The target is a DUF433 domain-containing protein from Anaerolinea sp., possibly a single domain of it: MVMATGTSIQTLIESIPGVYGGTPRLARSGLPILQLAADYESGMRLAEFHEAYPEIDDESLHAGIAYYLLNRAAIDEELRVRREEALADFAECEARRAAESA

The starting design is a three-helix minibinder of 81 residues: MAVEVLRQAVRSYRRGLAFLKRRKGKDPKRSYNIALNFLIFLTDLIDDFKGDEDPEVKALLKALKELARDTFELLREIEEQ

Computed backbone of the complex, before any changes:
């Protein structure tokens, strides 16, 4: 039997040079996989994803989660590094904003 | 291309921020972590396009910067709870 034609799950994920550093994103909605992974790691599940991102269809959301889980070690490390850098940057920006507003 | 990417981002983060504002009292630590991640990726996207001279890109970047400011203020509100 020849496999039935259907939409490949690969079409739901794409990378664009210069967008989010070329990291993969959901093709239809534009949500970066790093963002989806961070939200999922923070405890978001399907119902909350649909509430937060109502434009993301079910197949895209599941494809993104599967992509994250298949690449979890690498993505978790990238998230950890970015979070550490962001916390330092936001602390500096907060101090500067407070000093300027005083 | 750039314009469509940025339009998608503005729409998504606007809705995501509204979601966080509705739930911030239910699980503050989780809401804080999600909001922090919003800031990380908003900043990355703004940096990716900050040199673009297209007026439409500039307008969309202004909207993203406003979303980043609103997200930062949400983080402050959660910390003060």
């Amino acid at each position: 039997m020849v496999m039935a034609t259907g939409t490949s799950i690969q079409t739901l994920i794409e990378s664009i040079p210069g967008v989010y550093g070329g990291t993969p994103r959901l093709a239809r909605s534009g949500l970066p996989i790093l963002q989806l992974a961070a939200d999922y790691e923070s405890g978001m599940r399907l119902a909350e994803f649909h509430e937060a991102y109502p434009e993301i269809d079910d197949e895209s959301l599941h494809a993104g989660i599967a992509y994250y889980l298949l690449n979890r070690a690498a993505i978790d490390e990238e998230l950890r590094v970015r979070r550490e850098e962001a916390l330092a940057d936001f602390a500096e920006c907060e101090a500067r904003r407070a000093a300027e507003s005083a | 291309m750039a314009v469509e990417v940025l339009r998608q981002a503005v729409r998504s983060y606007r809705r995501g921020l509204a979601f966080l504002k509705r739930r911030k009292g239910k699980d503050p630590k989780r809401s804080y972590n999600i909001a922090l991640n919003f800031l990380i990726f908003l900043t990355d996207l703004i940096d990716d396009f900050k040199g673009d001279e297209d007026p439409e890109v500039k307008a969309l970047l202004k909207a993203l910067k406003e979303l980043a400011r609103d997200t930062f203020e949400l983080l402050r509100e959660i910390e003060e709870q």

The binder's first helix runs past the target's Val19, Ser29 and an acidic patch of Glu48, Glu51 and Glu55. Its second helix reaches from the target's Gly18–Gly21 loop across Gln35 to Ser42 and Arg83, while the third meets Phe90 and Glu94. All structures and binding effects here come from computation, not measurement.

The first mutant combines R30V and D48E. Binder Arg30 forms a salt bridge with target Glu48 and hydrogen-bonds to the backbone of Ser42 and Gly43, while binder Asp48 bonds to the backbone of target Tyr20 and Gly21. Predicted binding strength seems level with the running best, so the starting design stays. Val30 only grazes the target, and the longer acid at binder position 48 keeps the Gly21 bond. Arg30's contacts may be dispensable here, unless the other swap compensates.

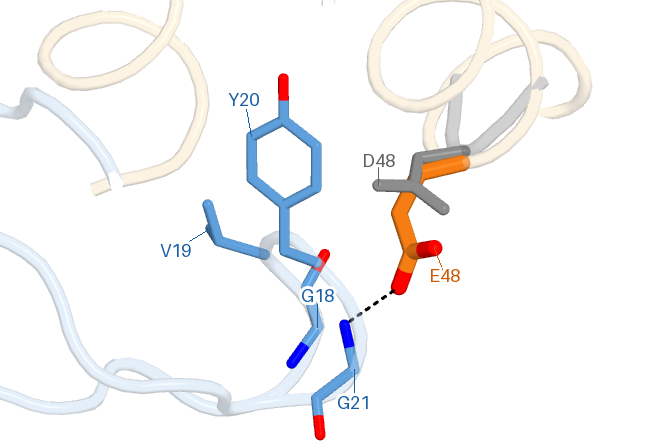
D48E beside target Gly18, Val19, Tyr20 and Gly21, with the old side chain gray, the new one orange and target residues blue. In every panel, a dashed line is a polar contact in that particular model; only those that persist from model to model count as bonds in the text.

Next come V5F and R22N. Binder Val5 rests on target Val19, and binder Arg22 pairs with target Glu51. Assuming the binder acquires both, the complex is expected to be less stable. No reliable pose emerges, so crowding by the ring and loss of the charge pair are only guesses.

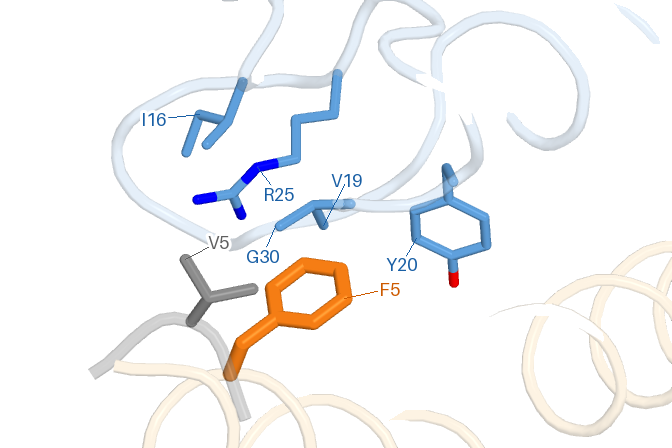
V5F with target Ile16, Val19, Tyr20, Arg25 and Gly30.

F41D and F49N replace two binder rings: Phe41 lies against target Tyr20, Leu34 and Gln35, and Phe49 against target Val19. This binder should, by prediction, bind less avidly than the running best. Again the model cannot place it with confidence. Small polar side chains probably suit these largely nonpolar surfaces poorly.

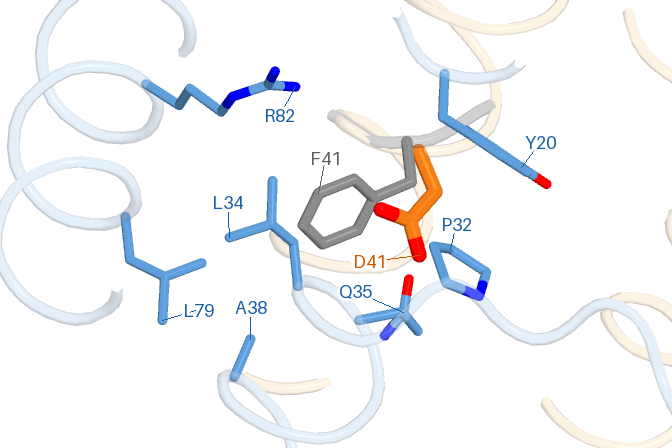
F41D, laid onto the earlier design's pose, with target Tyr20, Pro32, Leu34, Gln35, Ala38, Leu79 and Arg82.

Y13M and L36F alter binder Tyr13, which hydrogen-bonds to target Gln35, and binder Leu36, which touches target Arg83, Leu87 and Phe90. The modeled complex suggests that the pair leaves binding about unchanged, and neither is kept. Met13 now packs against Gln35, and Phe36 covers Ala86, Leu87 and Phe90, apparently an even trade.

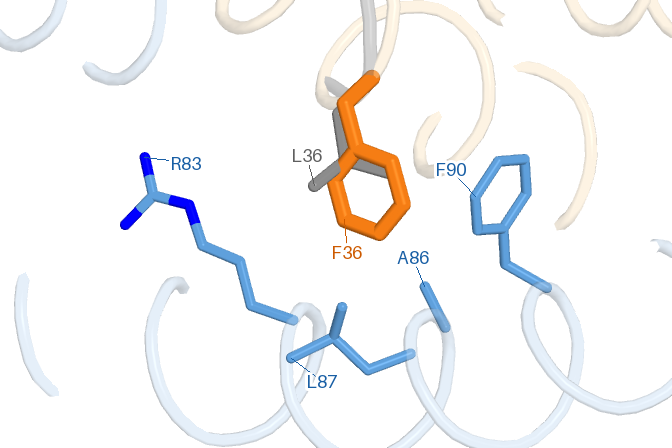
L36F with target Arg83, Ala86, Leu87 and Phe90.

The next mutant carries V5I and S12M. Binder Val5 touches target Val19, and binder Ser12 hydrogen-bonds to target Glu55. As long as both swaps are included, the binder is predicted to outbind the running best by a wide margin, and it takes over that role. Ile5 stays on Val19, while Met12 gives up the hydrogen bond and reaches target Leu31 and Tyr53. Binder Tyr13 also gains a bond to target Tyr20. Burying more nonpolar surface is a plausible reason, though the swaps share the credit.

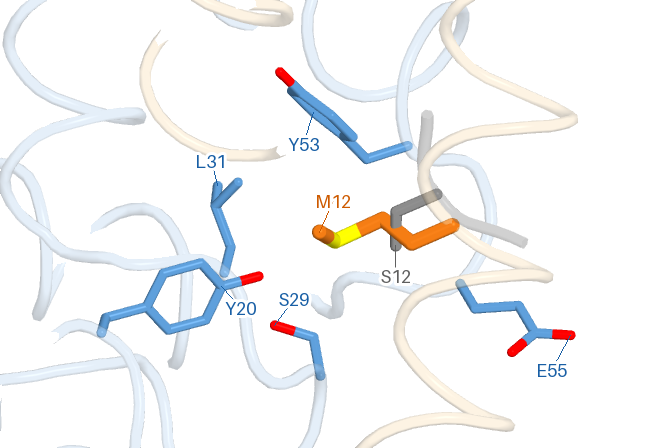
S12M with target Tyr20, Ser29, Leu31, Tyr53 and Glu55.

D48N and E79D change binder Asp48, bonded to the backbone of target Tyr20 and Gly21, and binder Glu79, which leans on target Phe90. Seemingly, this mutant's computed affinity is far lower than that of the running best. Asn48 holds only Gly18, and Asp79 has no lasting contact. A carboxylate accepts hydrogen bonds through both oxygens, so it may fit this loop's backbone better than an amide does.

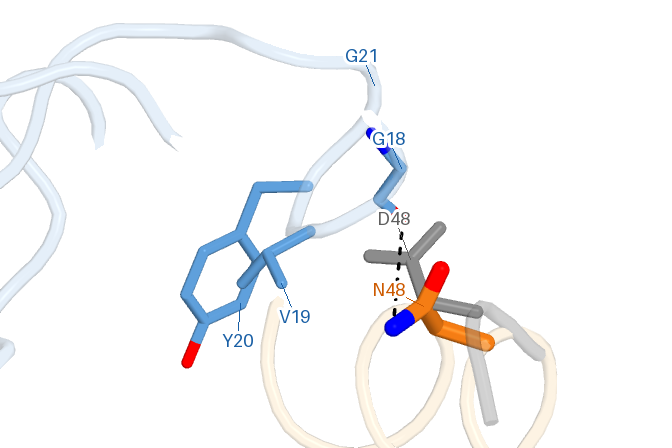
D48N with target Gly18, Val19, Tyr20 and Gly21.

Now consider F19A and R30D. Binder Phe19 spreads over target Glu48, Glu51 and Ala52, and binder Arg30 pairs with that same Glu48. Predicted binding strength falls far below the running best. Ala19 reaches only Ala52, and Asp30 only Ser42. The mutant strips away packing and brings a negative charge toward an acidic patch, and either could be costly.

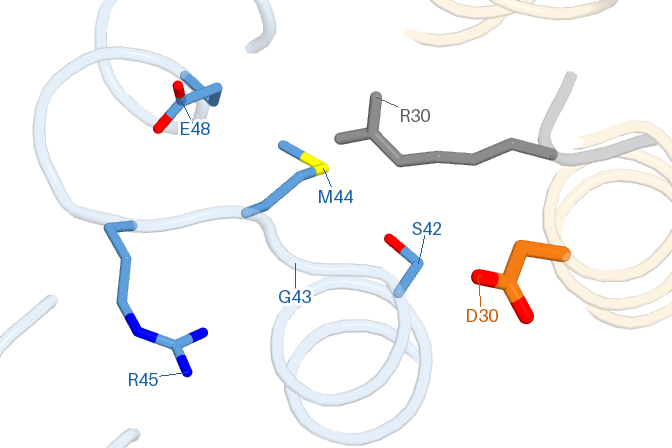
R30D with target Ser42, Gly43, Met44, Arg45 and Glu48.

F19M and F49Y revisit binder Phe19, over the acidic patch, and binder Phe49, on target Val19. With both swaps, the modeled complex is less stable than the running best. Met19 keeps the same partners, but Tyr49 scarcely reaches Val19. That weakened contact could be responsible, as could trading a flat ring for a flexible chain.

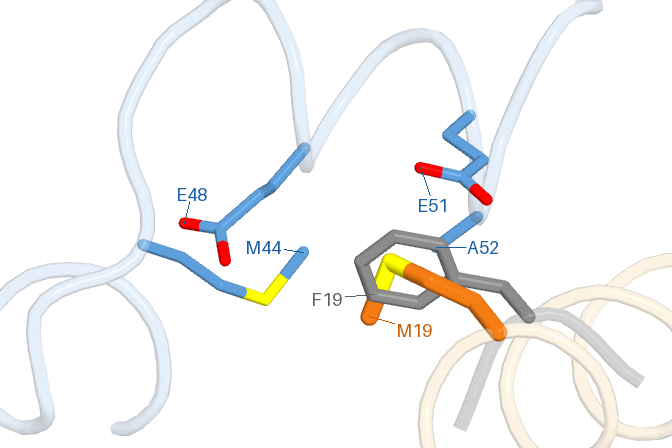
F19M with target Met44, Glu48, Glu51 and Ala52.

F19I comes with R22K, at a binder arginine that by now only brushes target Glu51; Phe19 still covers target Glu48, Glu51 and Ala52. This binder is expected to bind much less avidly than the running best. Ile19 touches only Ala52, Lys22 finds no stable partner, and binder Arg23 loses its salt bridge to target Glu48. Since Arg22 offered little contact, the likelier cause is that branched isoleucine cannot span the ring's surface.

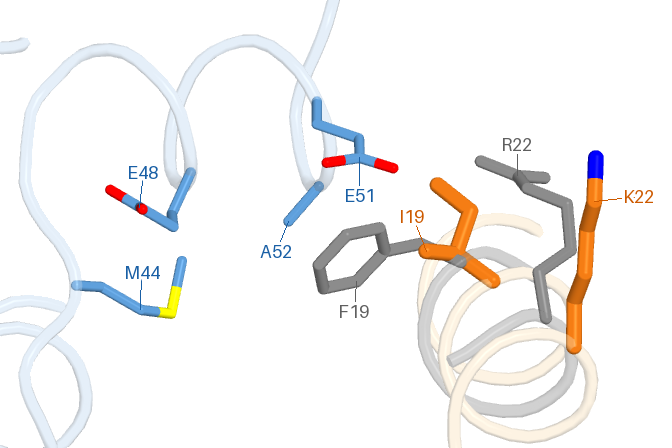
F19I and R22K with target Met44, Glu48, Glu51 and Ala52.

F19Y and E79A change that same binder ring and the binder glutamate resting on target Phe90. The modeled complex suggests that they tighten binding, and this mutant becomes the running best. Tyr19 keeps the ring's packing and adds a hydrogen bond to target Glu48, a likely source of the gain. Ala79 leaves the interface and binder Tyr32 meets target Leu87. Losing the Phe90 contact is apparently tolerable, which casts more suspicion on D48N in the earlier pair.

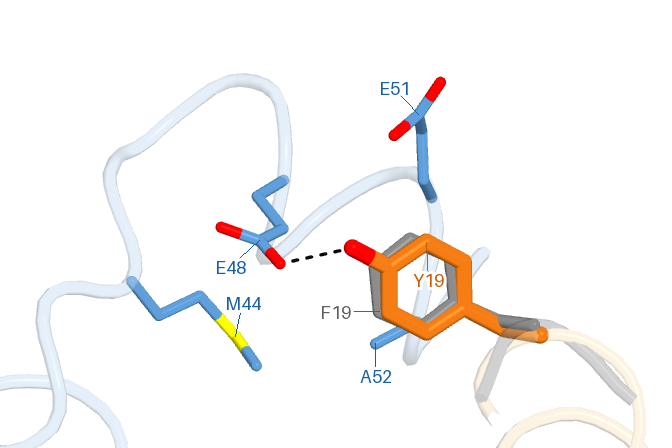
F19Y with target Met44, Glu48, Glu51 and Ala52.

The following mutant has L45E and R76Y. Binder Leu45 packs against target Tyr20, while binder Arg76 touches target Phe90 and pairs with Glu94, despite lying near the positive Arg97. With these swaps included, the binder is predicted to underperform the running best badly. Glu45 hydrogen-bonds to Tyr20, and Tyr76 still touches Phe90 and Glu94 but forms no salt bridge. That loss, or the cost of partly burying a new acid, may outweigh the added bond.

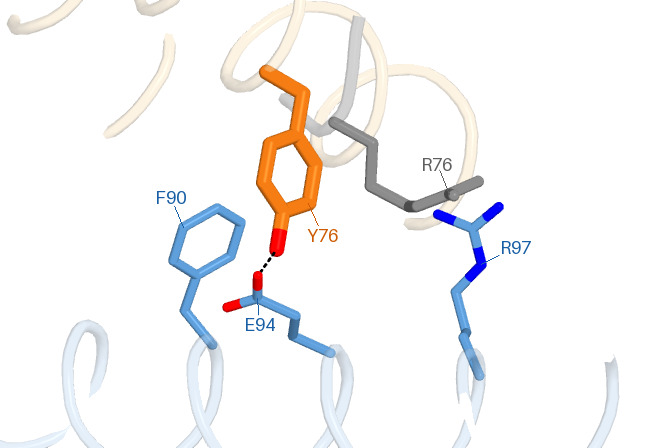
R76Y with target Phe90, Glu94 and Arg97.

R30K and N37S act on binder Arg30, paired with target Glu48, and binder Asn37, which hydrogen-bonds to target Asp39, Ser42, Arg83 and the Ala38 backbone. The mutant's computed affinity is seemingly about the same as that of the running best, which stays. Lys30 preserves the salt bridge, while Ser37 makes only glancing contact. Why so many bonds can go at little cost is unclear, though new packing by binder Ile34 may help.

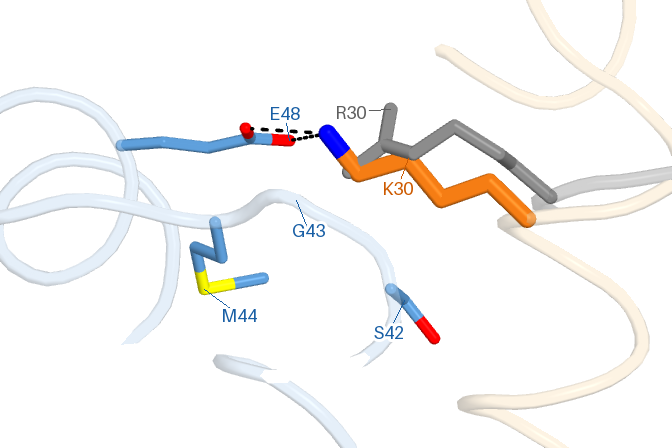
R30K with target Ser42, Gly43, Met44 and Glu48.

R30K appears again, with I34L. Binder Arg30 still pairs with target Glu48, and binder Ile34 touches only target Met44. Binding strength for this mutant is predicted to be higher, making it the running best. Lys30 keeps the salt bridge and bonds to the Gly43 backbone, while the binder's Leu34 reaches Asp39 and Ser42 as well as Met44. Leucine branches farther from the backbone and may fill this spot better, but neither swap is tested alone.

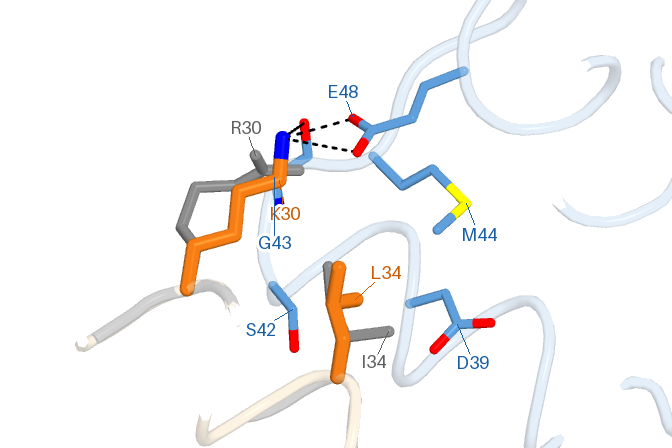
R30K and I34L with target Asp39, Ser42, Gly43, Met44 and Glu48.

K30G and L34M replace those same binder residues, the lysine on target Gly43 and Glu48 and the leucine on target Asp39, Ser42 and Met44. Assuming the binder acquires both, the complex is expected to be much less stable. Gly30 loses hold of the target, and Met34 trades Ser42 for Tyr53. Because valine at position 30 was tolerated earlier, the missing salt bridge may not be the whole story; glycine also tends to destabilize helices.

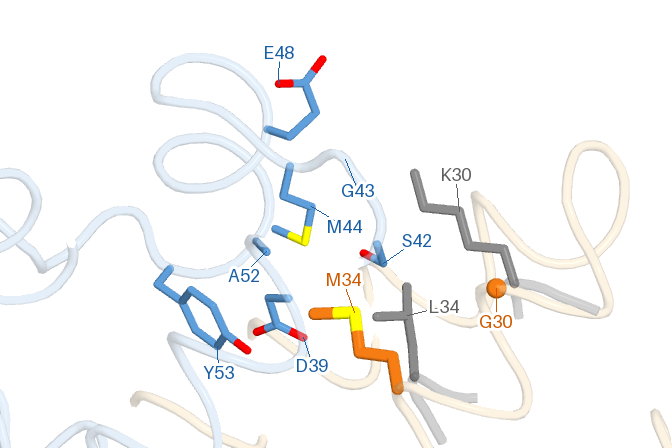
L34M and K30G with target Asp39, Ser42, Gly43, Met44, Glu48, Ala52 and Tyr53.

R15N and F38S shorten binder Arg15, on target Pro54, and binder Phe38, on target Tyr53. In the model, this binder should bind about as avidly as the running best, and it is not adopted. Asn15 keeps Pro54 and bonds to Glu55, while Ser38 bonds to Gln35. The new polar contacts may offset the lost ring packing.

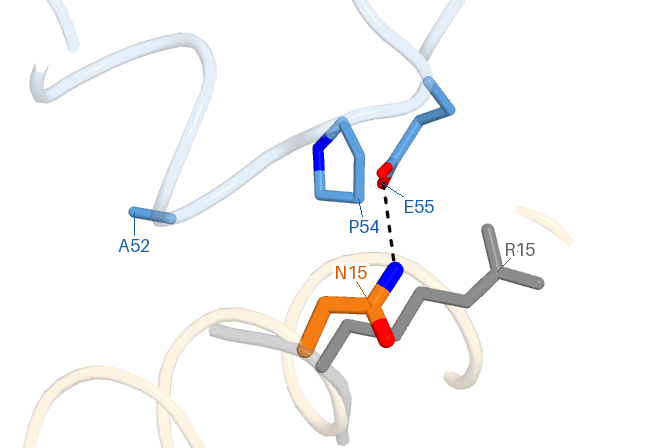
R15N with target Ala52, Pro54 and Glu55.

Y13F and D48I remove polar groups from binder Tyr13, bonded to target Tyr20 and Gln35, and binder Asp48, bonded to the target's loop backbone. The modeled complex suggests that the pair loosens binding. Phe13 merely packs on Gln35, and Ile48 on Tyr20. Since Y13M was tolerated in an earlier pair, the lost carboxylate is the stronger suspect.

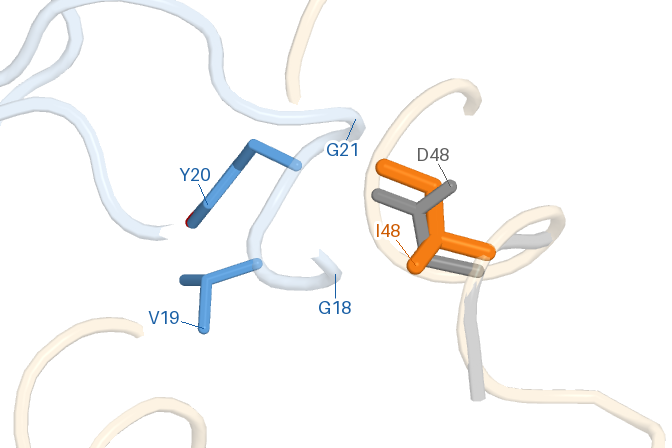
D48I with target Gly18, Val19, Tyr20 and Gly21.

The best design overall carries V5I, S12M, F19Y, R30K, I34L and E79A. It is predicted to bind far better than the starting design, with a confidently modeled interface: MAVEILRQAVRMYRRGLAYLKRRKGKDPKKSYNLALNFLIFLTDLIDDFKGDEDPEVKALLKALKELARDTFELLREIAEQ

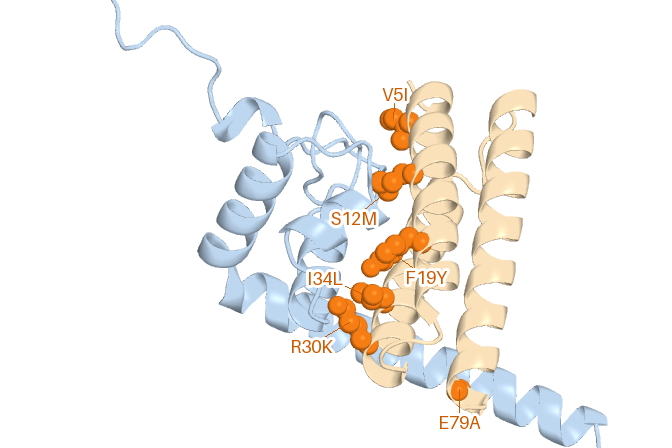
The whole final complex, with the target pale blue, the binder pale orange and the side chains that differ from the start as orange spheres.

For this target, the predictions favor nonpolar packing framed by well-placed polar groups. On the binder's first helix, that means isoleucine at 5 against target Val19, methionine at 12 against Leu31 and Tyr53, and an aromatic ring at 19, preferably tyrosine, over the acidic patch. On the second, they favor lysine at 30 near target Glu48, leucine at 34 on Met44, hydrophobic residues at 41, 45 and 49, and an acid at 48 for the loop backbone. On the third, they favor keeping arginine at 76 opposite target Glu94. Binder positions 15, 36, 37 and 38 seem more forgiving.

The predictions argue against nonaromatic residues at binder position 19, aspartate or glycine at 30, a neutral residue at 48, and acids at 41 or 45. Since every swap comes paired with another, each preference remains an inference.